Designing a minibinder against cysteine dioxygenase

A histidine on a strand of the target, a cysteine dioxygenase from Pseudomonadota, marked this site by making hydrogen bonds to both a side chain and the backbone of a 71-residue helical binder. All structures and binding outcomes here were computed predictions, not measurements.

The target: MQASQSLDTFINGMTSLVDMHGDNEKEILQQGRVLLAELIADDSWLADEYRQGSADAYRQYLLYLDPQSRFSVVSFVWGPGQKTPVHDHTVWGMVGVMNGRELCEEFSIDFETGDLLKTGEHLIDPGGIDLVSPTIGDVHRVSNALDDRDSISIHVYGADIGRTSRHIFEENGSVKTFISGYSND

The starting binder: QFNSDDNLSPEEFERQLRELQEAFREEMRRRRARGGEESEEELESREGRFDYLLHRARRGRSLRALVRFLQ

The two are predicted to dock like this:
Amino acid sequence: MQASQSLDTFINGMTSLVDMHGDNEKEILQQGRVLLAELIADDSWLADEYRQGSADAYRQYLLYLDPQSRFSVVSFVWGPGQKTPVHDHTVWGMVGVMNGRELCEEFSIDFETGDLLKTGEHLIDPGGIDLVSPTIGDVHRVSNALDDRDSISIHVYGADIGRTSRHIFEENGSVKTFISGYSND
Amino acid sequence: QFNSDDNLSPEEFERQLRELQEAFREEMRRRRARGGEESEEELESREGRFDYLLHRARRGRSLRALVRFLQ
């Protein structure tokens, strides 16, 4: 089985990008999305324990953390009906759908009123990749677009995302901080 | 003294950002000291909004939204 070899190749490529480009998220994302597209083209490399969903909530499994925490790689497993809150990321990110189908609802925050405004939505099929950052836009809600089976996406973030303080935005205008953790802590 | 968007040096940006953070902490201390005027949920939400704007300011290197929020 060569599953870990595909992930290792991706990790080595991403490590080279963050070594070379430092804080230049545009270059990291522009080149990193090509690497992620190659990784998610085939799912045979993902070990079974990182594919397991739960009826209670979506799962997020840490697959790799850079020794300097410059990026993290996480598998997300979404059961039918499961969705995130509306949230941000504070760092750059890439979301690559590997199996199933995801719905991404997009939002903005009105600085004057604090109002949460839905600005669009789009579906992501296997092989599709979203890029996010505070610069590009990163306030969204992600859900499984399928009614009858799990969806799996591979996420890459420019930090140890499970330990990064981020924000949840509620429709009543409330904003909360949160730290997500990982399902395999 | 706050200058929201006028090509601040990195050092001046960080200095003004720290001053805005301190001003906000003092504001929240005063609001909590008034006792019962605002719910804890309302105070926490205002803190969450400031924190969100703080992260945006650092990434975009612009103080505009933070200055407006404190006004």
């Amino acid at each position: 089985m060569q599953a870990s070899q595909s992930l290792d190749t991706f990790i080595n490529g991403m490590t080279s990008l963050v070594d070379m480009h430092g804080d230049n998220e545009k270059e990291i994302l522009q080149q990193g999305r090509v690497l992620l597209a190659e990784l998610i083209a085939d799912d045979s490399w993902l070990a079974d324990e990182y594919r397991q969903g739960s009826a209670d909530a979506y799962r997020q499994y840490l697959l790799y953390l850079d020794p300097q925490s410059r990026f993290s790689v996480v598998s997300f497993v979404w059961g039918p009906g499961q969705k995130t809150p509306v949230h941000d990321h504070t760092v750059w990110g890439m979301v690559g759908v590997m199996n199933g189908r995801e719905l991404c609802e997009e939002f903005s925050i009105d600085f004057e009123t604090g109002d949460l405004l839905k600005t669009g939505e789009h579906l992501i099929d296997p092989g599709g990749i979203d890029l996010v950052s505070p610069t590009i836009g990163d306030v969204h809600r992600v859900s499984n677009a399928l009614d009858d089976r799990d969806s799996i996406s591979i996420h890459v973030y420019g930090a140890d995302i499970g330990r990064t303080s981020r924000h949840i935005f509620e429709e009543n205008g409330s904003v909360k901080t949160f730290i997500s953790g990982y399902s395999n802590d | 003294q706050f200058n929201s968007d006028d090509n601040l040096s990195p050092e001046e940006f960080e200095r003004q950002l720290r001053e805005l953070q301190e001003a906000f902490r003092e504001e929240m201390r005063r609001r909590r000291a008034r006792g019962g005027e605002e719910s804890e949920e309302e105070l926490e939400s205002r803190e969450g909004r400031f924190d969100y704007l703080l992260h945006r300011a650092r990434r975009g290197r612009s103080l505009r939204a933070l200055v407006r929020f404190l006004q």

That histidine was H167, and its partners were D51 and Y52 on the binder's second helix, which supplied most of the interface. The third helix reached the target loop bearing F111 and E112. Each trial made its swaps in the best binder so far, the working design, and only improvements were carried forward.

Trial 1. S45D+R56M changed the second helix, where S45 touched target S174 and hydrogen-bonded to the backbone of V175, and R56 grazed target F111 and P134. Against the working design, the pair was predicted to tie on binding. D45 bonded to S174 instead, M56 found no steady partner, and binder D51 and R59 reached target T177 and T135, respectively. Gains and losses may have balanced.

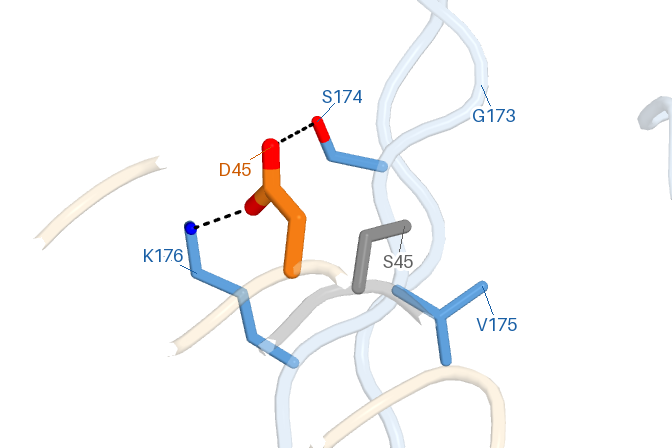
S45D is shown with the old side chain gray, the new one orange, and target G173, S174, V175 and K176 blue. Each close-up shows one of several predicted models, with close polar atoms joined by dashes; a bond that most other predictions lack is treated as absent in the text.

Trial 2. Y52F+R59Y replaced a tyrosine nestled among target D88, I109, H167 and F169, and an arginine that salt-bridged target E25 and touched P134. This was likely an improvement, and it became the working design. F52 kept the tyrosine's contacts and added target F111, while Y59 hydrogen-bonded to E25 and lay against V91, S133 and P134. Binder R56 gained a salt bridge to target D138, and R68 lost its bridge to E112. Broader ring packing may have helped, though neither swap was tested alone.

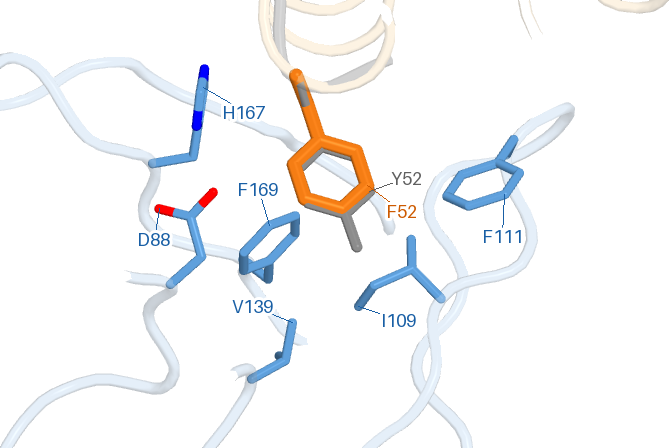
Y52F is shown among target D88, I109, F111, V139, H167 and F169.

Trial 3. S4A altered a binder loop residue with no lasting target contact. Binding was expected to stay level with the working design. Alanine made no contact either, presumably because the position lay away from the interface.

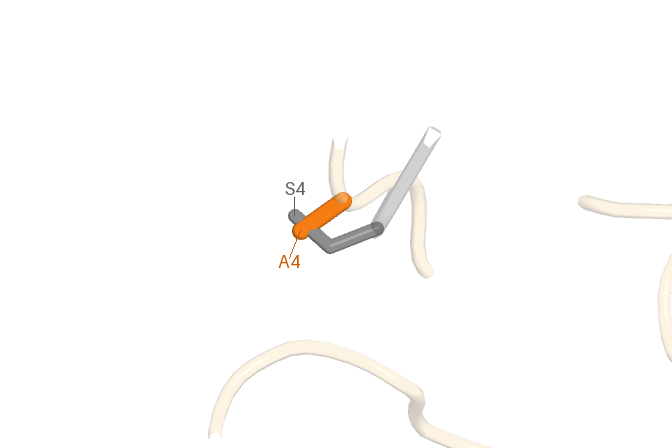
S4A is shown with no target residue close enough to draw.

Trial 4. R68K exchanged a third-helix arginine that now only brushed target E112. Predicted binding was on par with that of the working design. K68 held no steady contact, while binder F52 picked up target V139. So light a touch was probably cheap to lose.

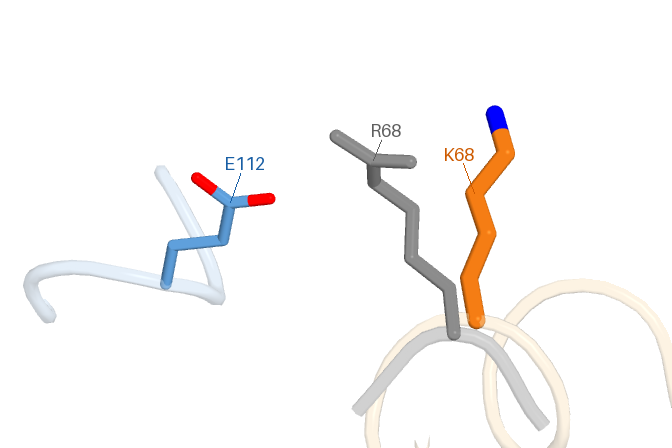
R68K is shown with target E112.

Trial 5. S45I+H55Q replaced the serine bonded to target V175 and a second-helix histidine resting on target T90 and H167. Against the working design, the pair lost on predicted binding. I45 met target G173 and S174 without the hydrogen bond, Q55 kept only H167, and binder R49 left target T113. Since trial 1 had tolerated a change at 45, losing T90 was a plausible cause, but isoleucine could have shared the blame.

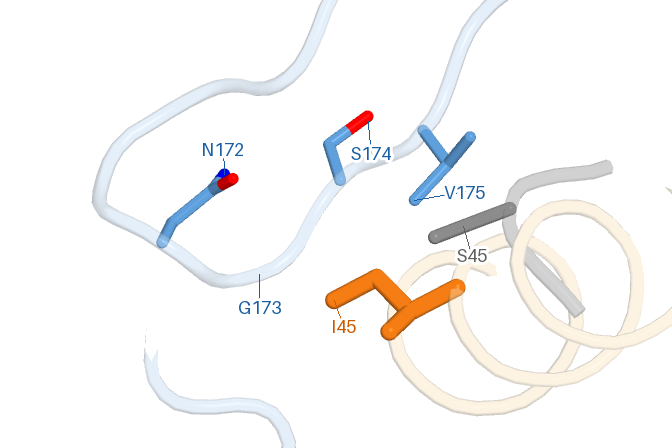
S45I is shown beside target N172, G173, S174 and V175.

Trial 6. D51M+R56G replaced the aspartate hydrogen-bonded to target H167 and the arginine paired with target D138. This was likely a large setback. The binder could not be placed reliably, so no new contacts could be read. Removing both polar links may have been too costly, and glycine may also have loosened the helix.

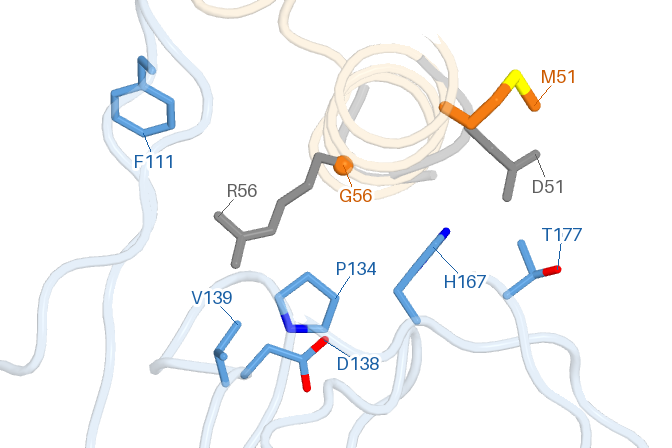
D51M+R56G is shown with target residues including P134, D138, H167 and T177.

Trial 7. F52Y+R56K restored the hydroxyl on the ring beside target H167 and F169, and shortened the partner of target D138. Binding was expected to match the working design's. Y52 traded target I109 and F111 for V139, and K56 traded the salt bridge for a hydrogen bond to the backbone of target P134. These similar side chains apparently found comparable contacts.

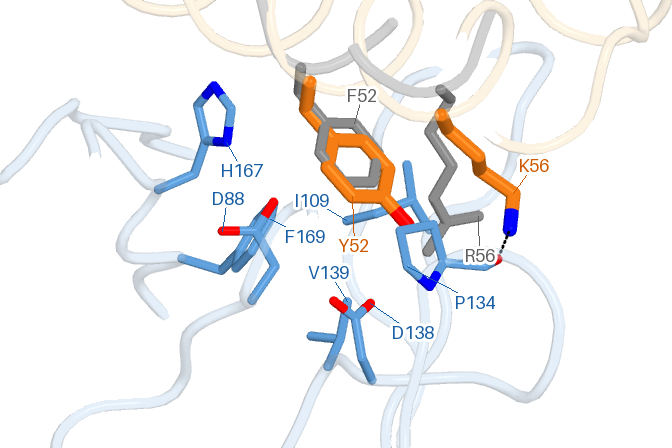
F52Y+R56K is shown with target residues including D88, P134, D138, H167 and F169.

Trial 8. E44R+L53M reversed a second-helix charge that skimmed target V175 and replaced a leucine leaning on target F111. Modelled binding was about equal to that of the working design. R44 remained marginal and M53 still met F111, suggesting that either hydrophobic side chain could cover that ring.

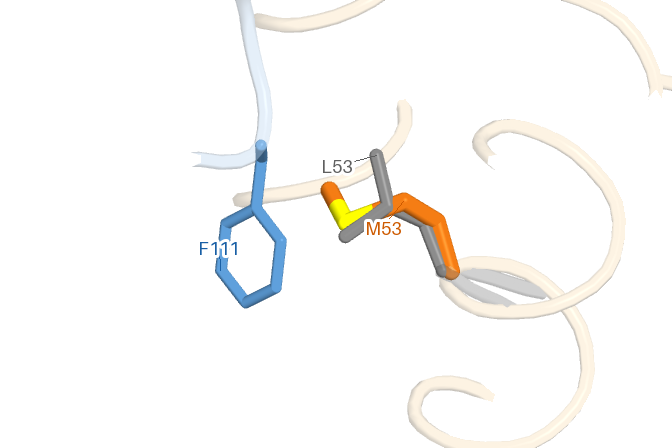
L53M is shown beside target F111.

Trial 9. F69Y added a hydroxyl to a third-helix ring lying against target F111. Against the working design, it was a predicted tie. Y69 only grazed F111, while binder S45 gained contact with target S174 and R49 bonded to the backbone of target G173, perhaps in compensation.

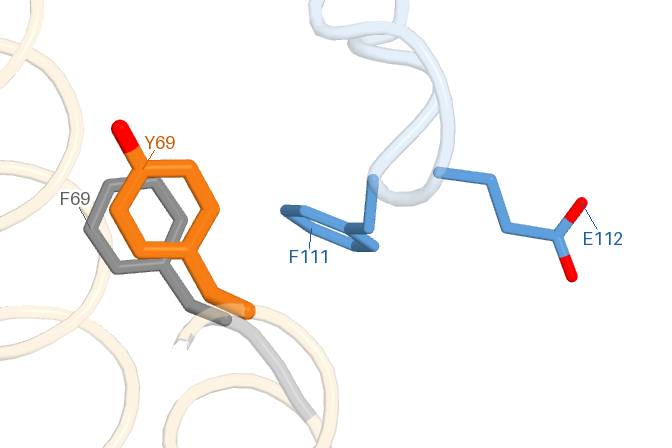
F69Y is shown with target F111 and E112.

Trial 10. R68F put an aromatic ring where arginine had brushed target E112. It was likely a wash. F68 found no regular partner, although binder R49 reached target G114. Position 68 seemed to offer a ring little to rest on.

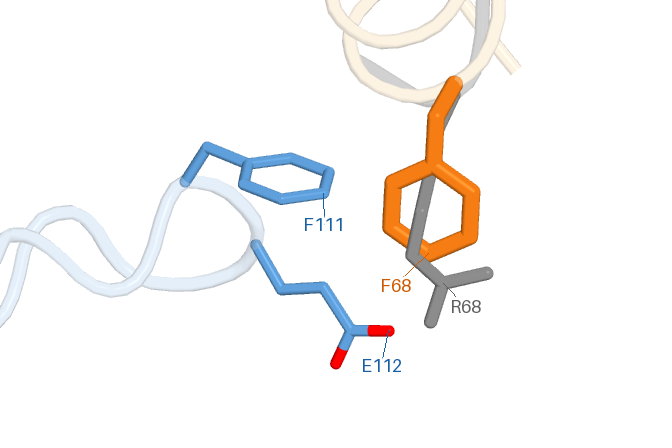
R68F is shown with target F111 and E112.

Trial 11. S45N+G48Y changed the serine bonded to target V175 and, one helical turn along, a glycine in faint contact with target H167 and V175. Binding was expected to fall far below the working design's. No dependable bound arrangement emerged. Tyrosine may have been too bulky where the helix passed the target strand, though asparagine's effect could not be separated.

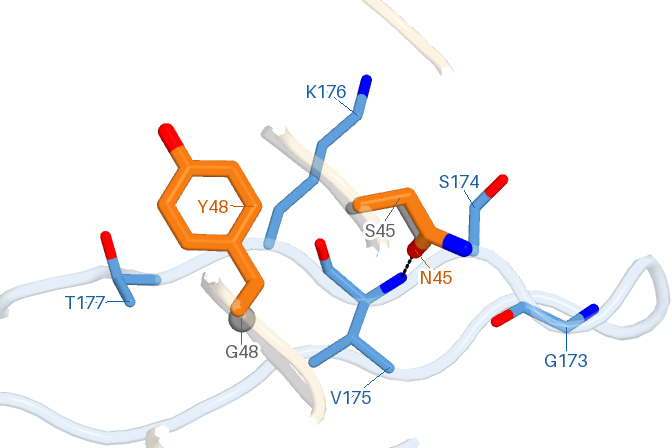
S45N+G48Y is shown along target G173 through T177.

Trial 12. E44D shortened the acidic side chain at the fringe of target V175. Computed binding was on par with that of the working design. D44 stayed just as peripheral, which probably explained the tie, and binder R49 lost target T113 at no evident cost.

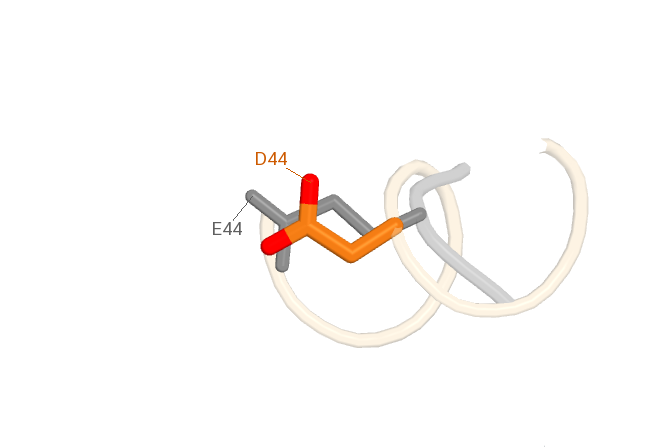
E44D is shown with no target residue near enough to draw.

Trial 13. G48Y+R56F placed rings at the glycine near target V175 and the arginine bridged to target D138. Against the working design, the pair lost heavily on predicted binding. Again the binder had no trustworthy placement. Both variants carrying Y48 had fared badly, strengthening the case for crowding, although phenylalanine at 56 also removed a charge partner for D138.

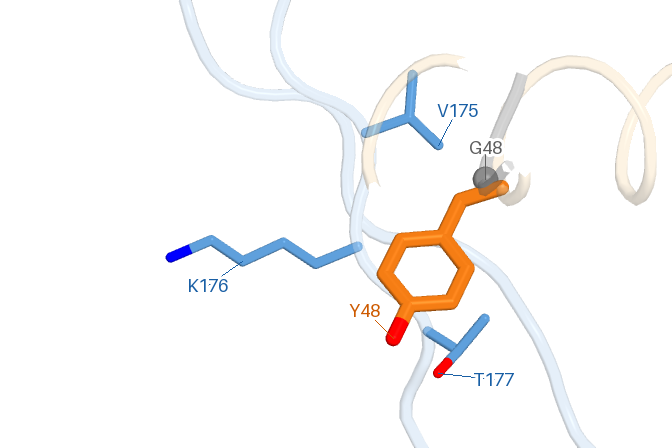
G48Y is shown beside target V175, K176 and T177.

Trial 14. S45R+F52Y changed the serine bonded to target V175 and the ring seated among target D88, I109, F111, H167 and F169. The pair was likely a wash. R45 lay against target G173 and S174, and Y52 exchanged F111 for V139. The backbone hydrogen bonds involving V175 and H167 disappeared, as did binder R56's salt bridge, so the contacts did not readily explain the tie.

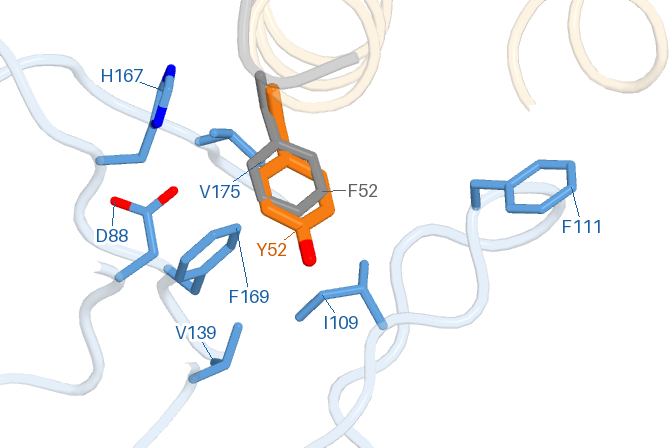
F52Y is shown among target residues including D88, I109, V139, H167 and F169.

Trial 15. G60F gave a ring to a second-helix glycine that had no steady target contact. Binding was expected to increase, and the variant became the working design. F60 settled onto target P134 and T135, binder Y59 gained a hydrogen bond to T135, and R68 regained its bridge to target E112. This swap earned the credit alone, probably by covering more of the loop and perhaps by steadying the helix.

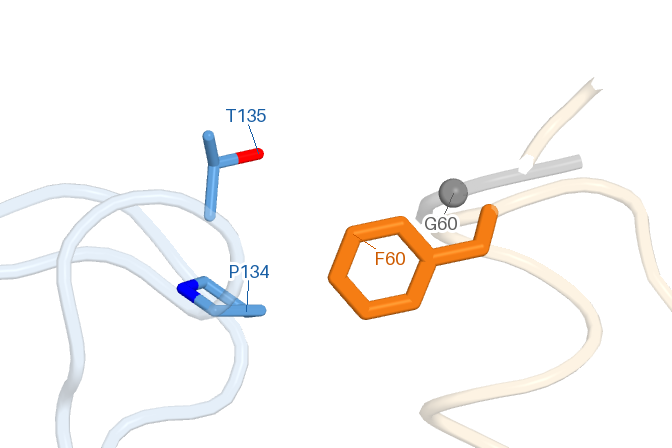
G60F is shown with target P134 and T135.

Trial 16. R56A+Y59M replaced two residues touching target P134: the arginine bridged to D138 and the tyrosine hydrogen-bonded to target E25 and T135. Predicted binding was far worse than that of the working design. A56 touched target F111 and M59 kept P134, but those polar links vanished, and binder H55 left target H167. Nonpolar contact alone apparently did not satisfy this partly acidic patch.

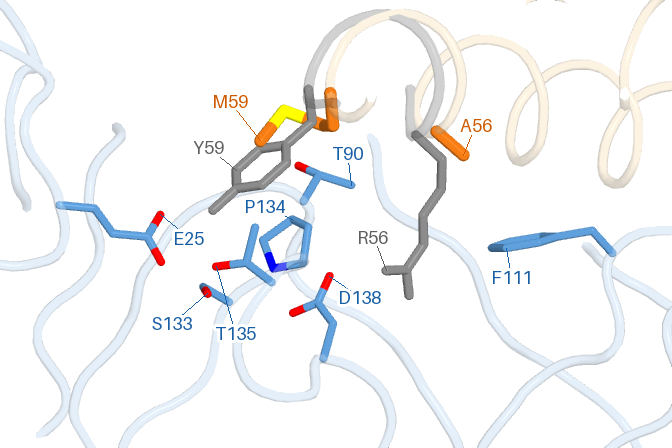
R56A+Y59M is shown with target residues including E25, F111, P134, T135 and D138.

Trial 17. G48A+R68L changed the glycine skimming target H167 and V175 and the arginine now paired with target E112. The pair won on predicted binding and was carried into the working design. A48 fitted against target V175 and K176, while L68 only brushed E112 and binder D51 lost target T177. Since earlier swaps at 68 had been neutral, the likelier cause was a helix-favoring methyl group filling a narrow gap, though it was not tested alone.

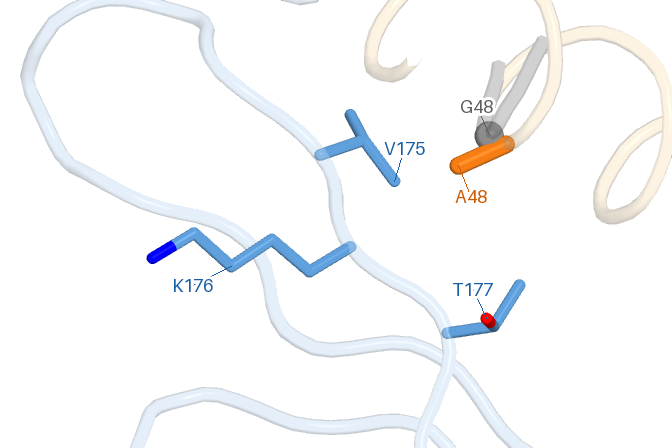
G48A is shown beside target V175, K176 and T177.

Trial 18. R49A+L68R trimmed an arginine resting on target V175 and restored arginine where leucine grazed target E112. This was likely a wash. A49 kept V175 and added target F111, while R68 scarcely reached E112. A long side chain at 49 therefore seemed dispensable.

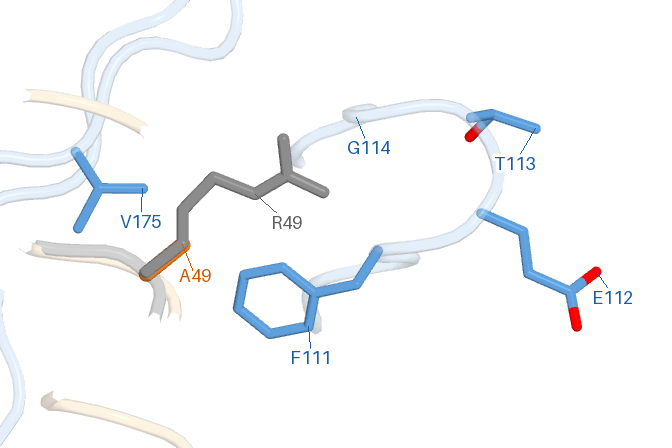
R49A is shown with target F111 through G114 and V175.

The best design came from trial 17 and carried G48A+Y52F+R59Y+G60F+R68L. Its interface was modelled with confidence, and it was predicted to bind far better than the start.

Its sequence: QFNSDDNLSPEEFERQLRELQEAFREEMRRRRARGGEESEEELESREARFDFLLHRARYFRSLRALVLFLQ

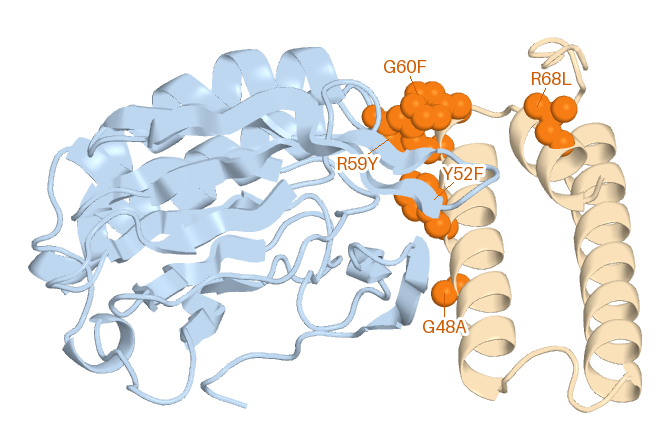
The final complex is shown with the target pale blue, the binder pale orange, and side chains that differ from the start as orange spheres.

So what did this target want? The predictions favored a helix centered on an aromatic ring at binder position 52, seated among target D88, I109, H167 and F169, with tyrosine a workable alternative to phenylalanine. Around it, binder D51 hydrogen-bonded to H167, H55 covered target T90, and a hydrophobic residue at 53 joined A65 against target F111. Toward one end, they favored a small side chain at 48, alanine, against target V175 and K176. Toward the other, they favored a positive residue at 56 near target D138, a hydrogen-bonding tyrosine at 59 for target E25 and T135, and phenylalanine at 60 over target P134 and T135.

Binder positions 4, 44, 49, 68 and 69 appeared tolerant of the swaps tried. The changes to avoid, all inferred from paired swaps, were bulk at 48, giving up the histidine at 55, and stripping several polar contacts at once from 51, 56 and 59.